# Designing a nanobody against a glyoxalase family protein

The target is a glyoxalase/bleomycin resistance/extradiol dioxygenase family protein from Methanococcoides.

Target sequence: MIKNTWVNLPVKSLNDSVEFFEKLGFKFNKQFDATNMLLNDNTMVTLVEEPQFKEFAQKEVADTKTTAEAVLVLQIESKDAVNELVDKAISLGAKETRDPHEHGPMFGRSFEDLDGHVWEVFFMNEDEMSKNDEC

Starting nanobody, numbered sequentially like the target: QVQLVESGGGLVQPGGSLRLSCAASGFTLSNYWMYWVRQAPGKGPEWLSHMKPGSDEGKYTDSVKGRFTISRDNAKNTLYLQMNSLKPDDTAVYYCVAISGRSIFAYYWGQGTQVTVSS

Predicted starting complex, target first:
């Protein structure tokens, strides 16, 4: 049984990335390791500067300008929360390279963070069904 | 190779019943948001009912609540829609739709099955 999950995410500047994600409203465990971004009680993203990541992984860091190594997908509580998060990310220097996507009860948006990592954020209306409107 | 195949449609009189099936292959049905969607001629799609991942609870739009029942059989990897007290307004093509949490762009539609309610 898996108890906890850490995903290490390589970044060019730890300070810039911590500031970016803190301004988006993500929480960090400041008591022991200020680079652990808490997604929930059991899932964390650890921000790691590229030289340390390369040493840890024993591989070169991927060039996110032309390749993607992973997509991080977040389910959150409302359509407004999706829009607020992504709009704020763009204002802080993230890139929105794909159009918003709405498919029935699902609304989602994506962005590339400061290091080009792909994030997708969506809301699924699990308590109400969609209206008889066009989607 | 995700595949959804609907069946069980047909012609039925008002007040009648039909049971639709959606056989899923290439994925474990209970790990997805599974929907029944219908589209009548000249109208937009109507998202009728769903089951969320890991739950046996069905949710319904008001127009079918109390008449339609969504269910699944995990051993057969099959989703069902029991449709009772059918009305002419229920005439449409009915689709099974799977939505994955792996990406906002990862969703799959079946080909649909025709339901016609007329006297």
């Amino acid at each position: 049984m898996i108890k906890n999950t850490w995903v290490n995410l390589p970044v060019k500047s730890l300070n810039d990335s911590v500031e970016f994600f803190e301004k988006l409203g993500f929480k960090f465990n400041k008591q022991f390791d200020a680079t652990n971004m808490l997604l929930n009680d059991n899932t964390m993203v650890t921000l790691v500067e590229e030289p340390q990541f390369k040493e840890f992984a024993q591989k070169e860091v991927a060039d996110t300008k032309t390749t993607a190594e992973a997509v991080l997908v977040l389910q959150i509580e409302s359509k407004d929360a999706v829009n607020e998060l992504v709009d704020k990310a763009i204002s802080l220097g993230a890139k929105e390279t794909r159009d918003p996507h709405e498919h029935g009860p699902m609304f989602g948006r994506s962005f590339e963070d400061l290091d080009g990592h792909v994030w997708e954020v969506f809301f699924m209306n699990e308590d109400e069904m969609s209206k008889n409107d066009e989607c | 190779q995700v595949q959804l195949v609907e069946s069980g449609g047909g012609l039925v009189q008002p007040g009648g019943s039909l049971r639709l099936s959606c056989a899923a292959s290439g994925f474990t049905l209970s790990n997805y948001w599974m929907y029944w969607v219908r589209q009548a001629p000249g109208k937009g799609p109507e998202w009728l009912s769903h089951m969320k991942p890991g739950s046996d609870e069905g949710k319904y739009t008001d127009s079918v609540k109390g008449r339609f029942t969504i269910s699944r059989d995990n051993a057969k990897n099959t989703l069902y829609l029991q449709m009772n007290s059918l009305k002419p307004d229920d005439t449409a093509v009915y689709y099974c739709v799977a939505i994955s949490g792996r990406s906002i762009f990862a969703y799959y539609w079946g080909q649909g099955t025709q339901v016609t309610v007329s006297s």

Nothing here is measured in a laboratory: the structures are computed, and every effect is judged from the predicted interface.

## CDR1 and CDR3 on the target's strands and loops

The first design makes three mutations in the starting nanobody, our initial template: Y to F at position 35 in CDR1, and G to V at 101 and F to L at 105 in CDR3. Y35 rests on target P105 and M129, G101 grazes target V73 and F122, and F105 lies against target R98, H101 and E120. Binding after these mutations is predicted to be about the same.

The nanobody shifts its pose. F35 trades target M129 for M124, V101 only brushes V73, and L105 no longer reaches E120. Binder E57 and K59 gain salt bridges to target K131 and E126, which may offset the losses. The template is unchanged.

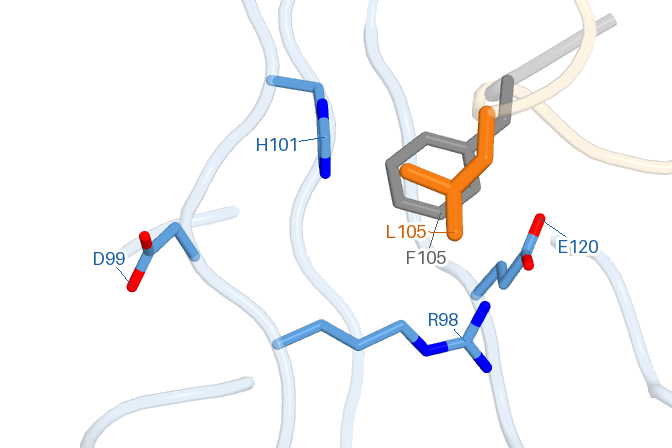
F to L at binder position 105 beside target R98, D99, H101 and E120, with the old side chain in gray, the new one in orange and target residues in blue. Each close-up shows one of several predicted models, with close polar atoms joined by dashes; the description keeps to bonds found in a majority of the models.

The next design changes I to L at position 104, F to N at 105 and Y to F at 107. I104 sits among target M106, G108, R109, E120 and F122, and its backbone hydrogen-bonds to E120. F105 covers target R98, H101 and E120, while Y107 leans on target H101 and H103. For this mutant, predicted binding is greatly diminished.

The model cannot place the nanobody reliably, so there are no new contacts to read. Reshaping the closely surrounded I104 or replacing a ring with a small polar amide could each disrupt CDR3, but the three effects cannot be separated. We keep the template.

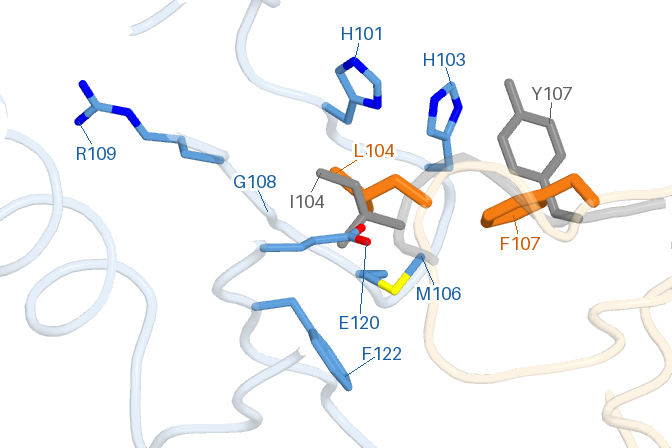
I to L at binder position 104 and Y to F at 107, with target H101, H103, M106, G108, R109, E120 and F122.

Now consider I to F at position 99, where the CDR3 isoleucine touches target M124. If this mutation were made, binding would probably be compromised.

Again no dependable pose emerges. A rigid phenyl ring may be too bulky for a space that accommodates a branched aliphatic chain, and the mutation is dropped.

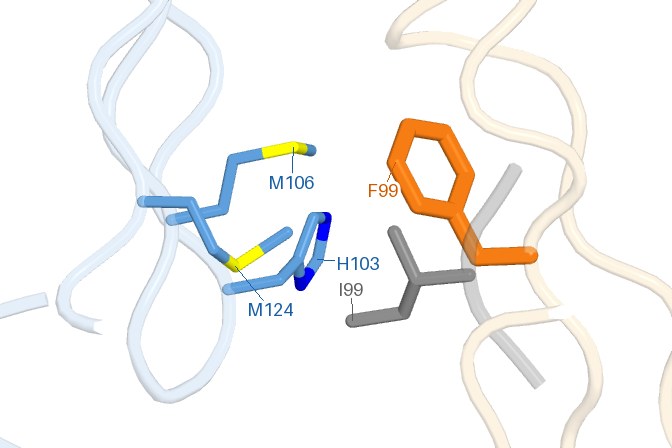
I to F at binder position 99, with target H103, M106 and M124.

Another design combines Y to W at position 35, K to R at 52 in CDR2, and F to Y at 105. Y35 contacts target P105 and M129, K52 hardly reaches target E126, and F105 meets target R98, H101 and E120. Binding after these mutations is predicted to be stronger.

The larger W35 ring keeps the old contacts and adds target M124, and R52 forms a salt bridge with E126. Y105 packs as phenylalanine does, while its hydroxyl hydrogen-bonds to target S110 and the backbone of D99. Nearby, binder H50 gains a hydrogen bond to E126, W33 loses one, and E57 pairs with target K131. Each mutation plausibly extends an existing interaction, though none can claim the gain alone. All three enter the template.

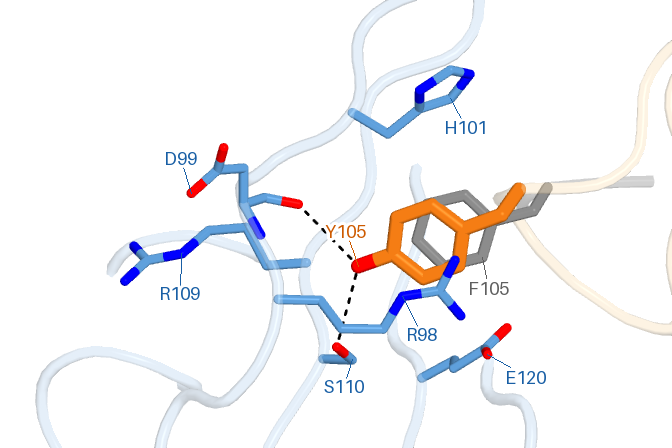
F to Y at binder position 105, with target R98, D99, H101, R109, S110 and E120.

## CDR2 along the C-terminal loop, and the edge of CDR3

Take K to T at position 59. This CDR2 lysine lies along M129, S130 and K131 in the target's C-terminal loop. For the mutant, predicted binding is roughly preserved.

T59 still touches target M129 and S130 but falls short of K131. Binder W35 also loses target M124, and H50 loses M129. The lysine's charge and length appear dispensable, but threonine offers no advantage, so the template stays.

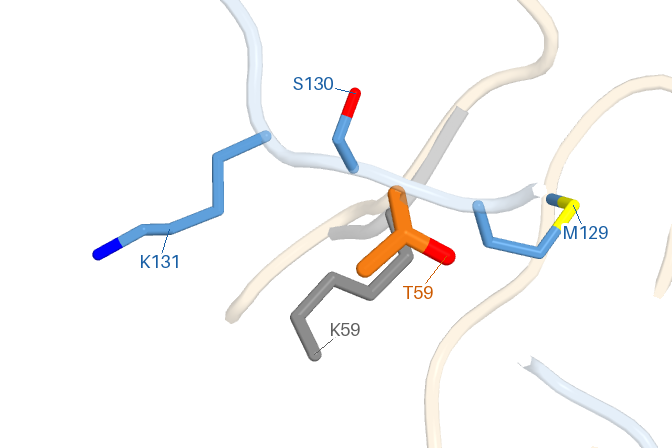
K to T at binder position 59, with target M129, S130 and K131.

In CDR3, the next mutation is R to D at position 102. The arginine makes only glancing contact with target V73 and E120. If this mutation were made, binding would probably be severely compromised.

No credible complex is predicted. A likely reason is that aspartate puts a negative charge near target E120, the hydrogen-bond partner of binder S103 and I104. A residue with little direct contact can still be constrained by nearby charges. The template keeps R102.

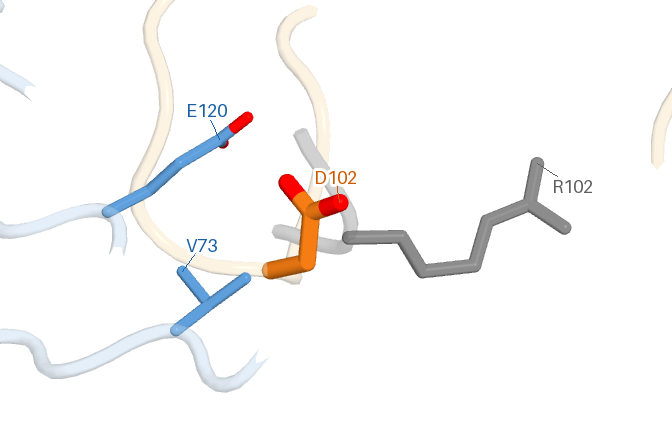
R to D at binder position 102, laid onto the template's pose, with target V73 and E120.

We return to CDR2 with K to Y at position 59, where the lysine runs beside target M129, S130 and K131. Binding after this mutation is predicted to be stronger.

Y59 touches the same stretch, but a broad ring probably covers it better than either a flexible lysine or a short threonine. Framework residue K65 also gains a hydrogen bond to the backbone of target K131 and a salt bridge to D133, while binder Y60 loses its contact with K131. This design becomes the template.

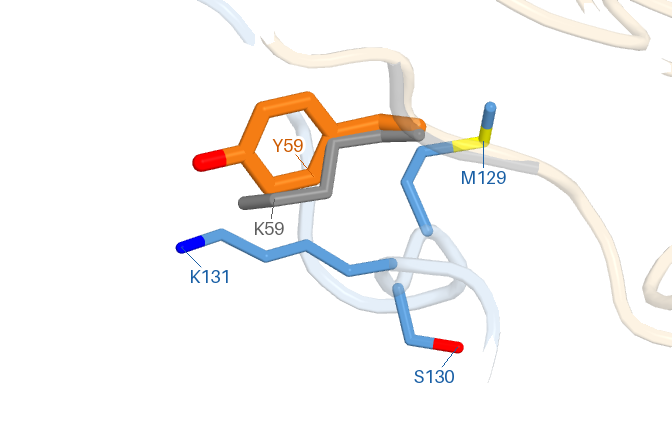
K to Y at binder position 59, with target M129, S130 and K131.

The following design has R to G at position 52, Y to F at 59 and Y to L at 105. R52 pairs with target E126, and Y59 covers target M129 through K131. Y105 packs against target R98, H101 and E120 and hydrogen-bonds to D99 and S110. For this mutant, predicted binding is diminished.

G52 has no stable contact, and L105 retains only target H101, whereas F59 keeps the packing of tyrosine. Binder Y107 also loses target H101, and W109 loses its hydrogen bond to H103. The contacts point toward positions 52 and 105 as the likelier causes, without distinguishing between them. None of these mutations is kept.

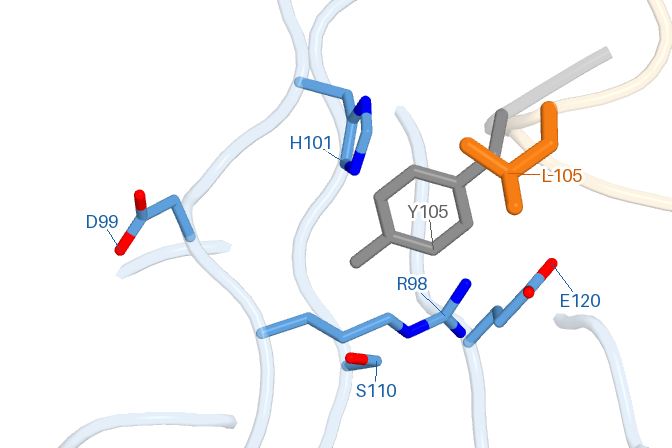
Y to L at binder position 105, with target R98, D99, H101, S110 and E120.

Next come W to Y at position 35, E to I at 57 and Y to K at 59. W35 spans target P105, M124 and M129, E57 forms a salt bridge with target K131, and Y59 lies along M129 through K131. If these mutations were made, binding would probably be compromised.

Y35 misses target M124, I57 touches K131 without pairing with its charge, and K59 contacts the same residues as before. Restoring lysine undoes a mutation that helps on its own, so it probably accounts for some of the decline. The template stands.

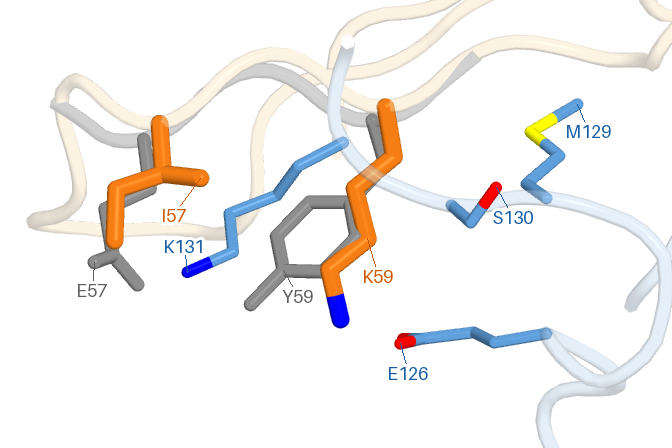
Y to K at binder position 59 and E to I at 57, with target E126, M129, S130 and K131.

## The methionine patch and the interface margins

Two CDR3 mutations now come together: I to L at position 99 and R to Q at 102. In the current template, I99 touches target H103, M106 and M124, and R102 skims target V73 and E120. Binding after these mutations is predicted to be stronger.

L99 exchanges target H103 for P105 while keeping both methionines, and Q102 remains marginal. Binder W33 gains target F122 and a hydrogen bond to E126, I104 gains H101, and W35 loses M124. Leucine may fit this nonpolar patch without the bulk of phenylalanine, and neutral glutamine avoids the repulsion suspected for aspartate. Either could supply the gain, and both join the template.

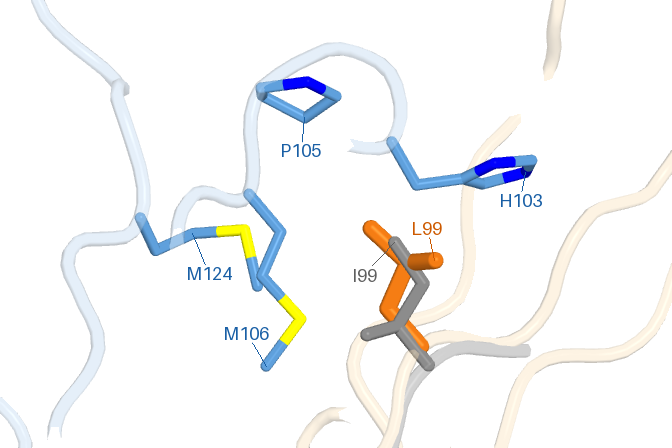
I to L at binder position 99, with target H103, P105, M106 and M124.

Here E to I at position 57 is tested alone. The glutamate packs against target K131 and forms a salt bridge with it. For the mutant, predicted binding is essentially preserved.

I57 keeps the packing but loses the salt bridge, and binder W33 loses its hydrogen bond to target E126. Exposed charge pairs often contribute little because water competes for them. This suggests that the earlier decline involving I57 comes mainly from positions 35 and 59. The template retains E57.

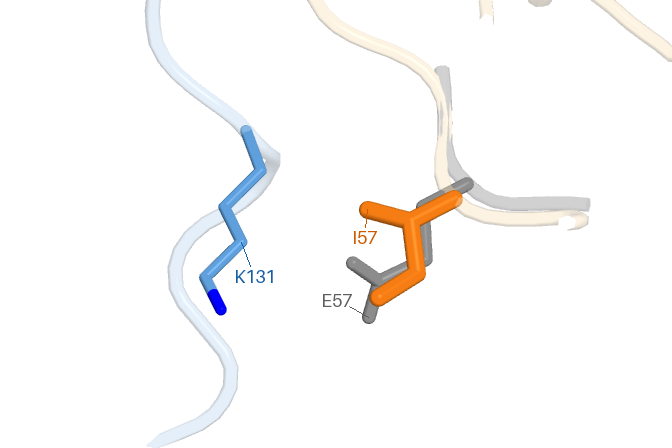
E to I at binder position 57, with target K131.

In CDR1, consider S to N at position 30, where serine has no lasting contact with the target. If this mutation were made, binding would probably be largely untouched.

N30 makes no stable contact either, as expected for a modest polar exchange outside the interface. Binder W35 regains target M124, and W33 loses its hydrogen bond to E126. The mutation is not carried forward.

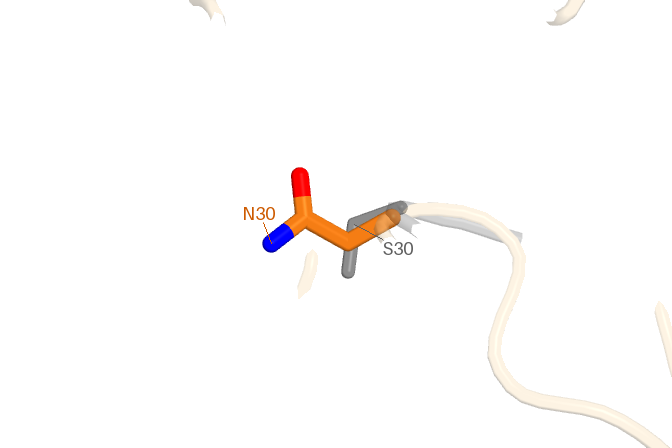
S to N at binder position 30, with no target residue close enough to draw.

The next mutation is W to M at position 35, where the template's tryptophan rests on target P105 and M129. Binding after this mutation is predicted to be weaker.

M35 holds only P105, and neighboring binder W33 loses target Q75, F122 and its hydrogen bond to E126. Hydrophobicity alone seems insufficient: a broad aromatic ring probably both reaches M129 and supports W33. Tryptophan stays.

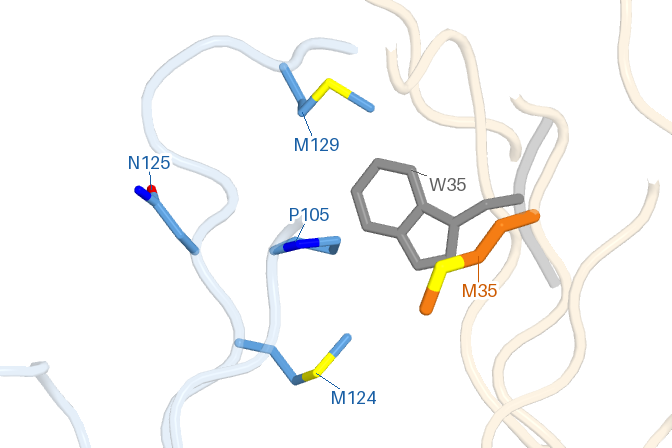
W to M at binder position 35, with target P105, M124, N125 and M129.

Another design pairs G to K at position 58 in CDR2 with Y to L at 105. G58 lightly brushes target S130 and K131. Y105 contacts target R98, H101, S110 and E120, with hydrogen bonds to S110 and the D99 backbone. For this mutant, predicted binding is diminished.

K58 only grazes the loop, now including target N132. L105 keeps R98 and H101 but cannot make the hydroxyl's hydrogen bonds, and binder K65, G66 and I104 lose polar contacts too. Leucine appears in a neutral design when it replaces phenylalanine, but in weaker predicted designs whenever it replaces tyrosine. That implicates the hydroxyl, although other mutations always accompany the change. We keep the template.

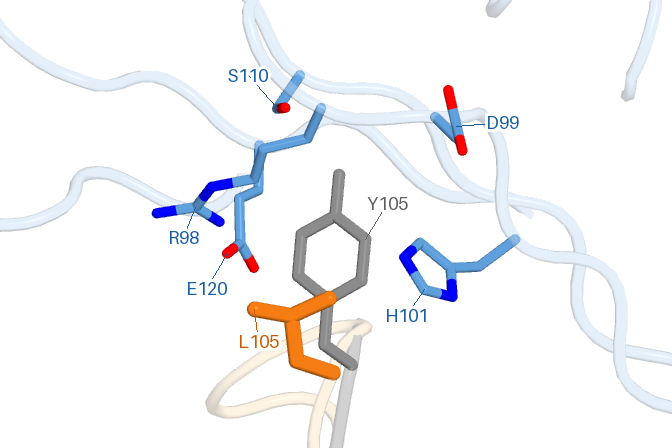
Y to L at binder position 105, with target R98, D99, H101, S110 and E120.

Now take A to E at position 106, a CDR3 residue with no persistent target contact. If this mutation were made, binding would probably be improved.

E106 makes no stable contact either. Binder W33 loses its hydrogen bond to target E126, and K65 loses its salt bridge to D133, so the contacts do not explain the gain. The mutation enters the template.

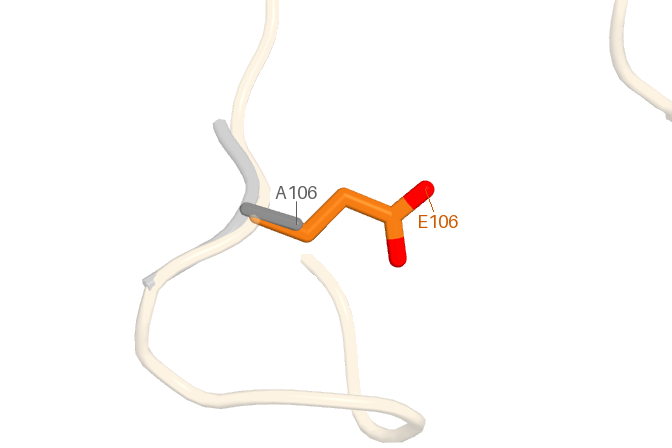
A to E at binder position 106, with no target residue close enough to draw.

## The whole interface

This last template is the best design overall, with a confidently modelled interface and much stronger predicted binding than the start. It carries W35, R52, Y59, L99, Q102, Y105 and E106.

Final sequence: QVQLVESGGGLVQPGGSLRLSCAASGFTLSNYWMWWVRQAPGKGPEWLSHMRPGSDEGYYTDSVKGRFTISRDNAKNTLYLQMNSLKPDDTAVYYCVALSGQSIYEYYWGQGTQVTVSS

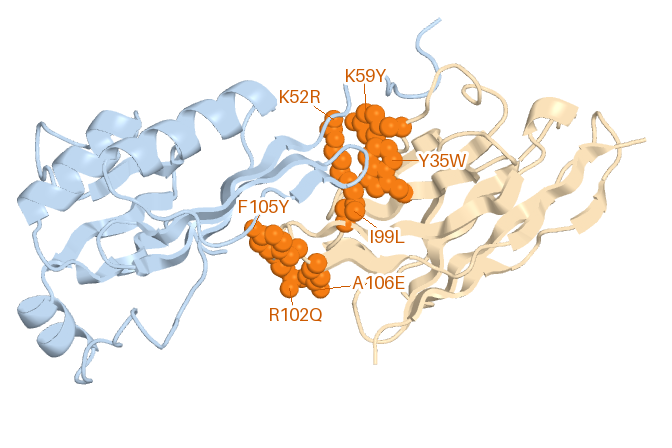
The final complex, with the target in pale blue, the binder in pale orange and side chains that differ from the start as orange spheres.

The predictions favor a binder that covers the target's nonpolar patch of P105, M106, F122, M124 and M129 with large rings at positions 33 and 35 and an aliphatic residue at 99. In CDR3, the favored arrangement keeps S103 and I104 hydrogen-bonded to target E120, with a tyrosine at 105 reaching D99 and S110. Binder W47, Y107 and W109 gather around target H103, though none is tested alone.

Along the target's C-terminal loop, the predictions favor tyrosine at binder position 59, with H50 and R52 facing target E126. Positions 30 and 57 tolerate the changes tried, neutral glutamine suits 102, and glutamate at 106 is favored for reasons that remain unclear. The changes to avoid, by these predictions, are aspartate at 102, phenylalanine at 99, methionine at 35, the joint replacement of 104, 105 and 107 tried here, and probably any loss of the tyrosine at 105.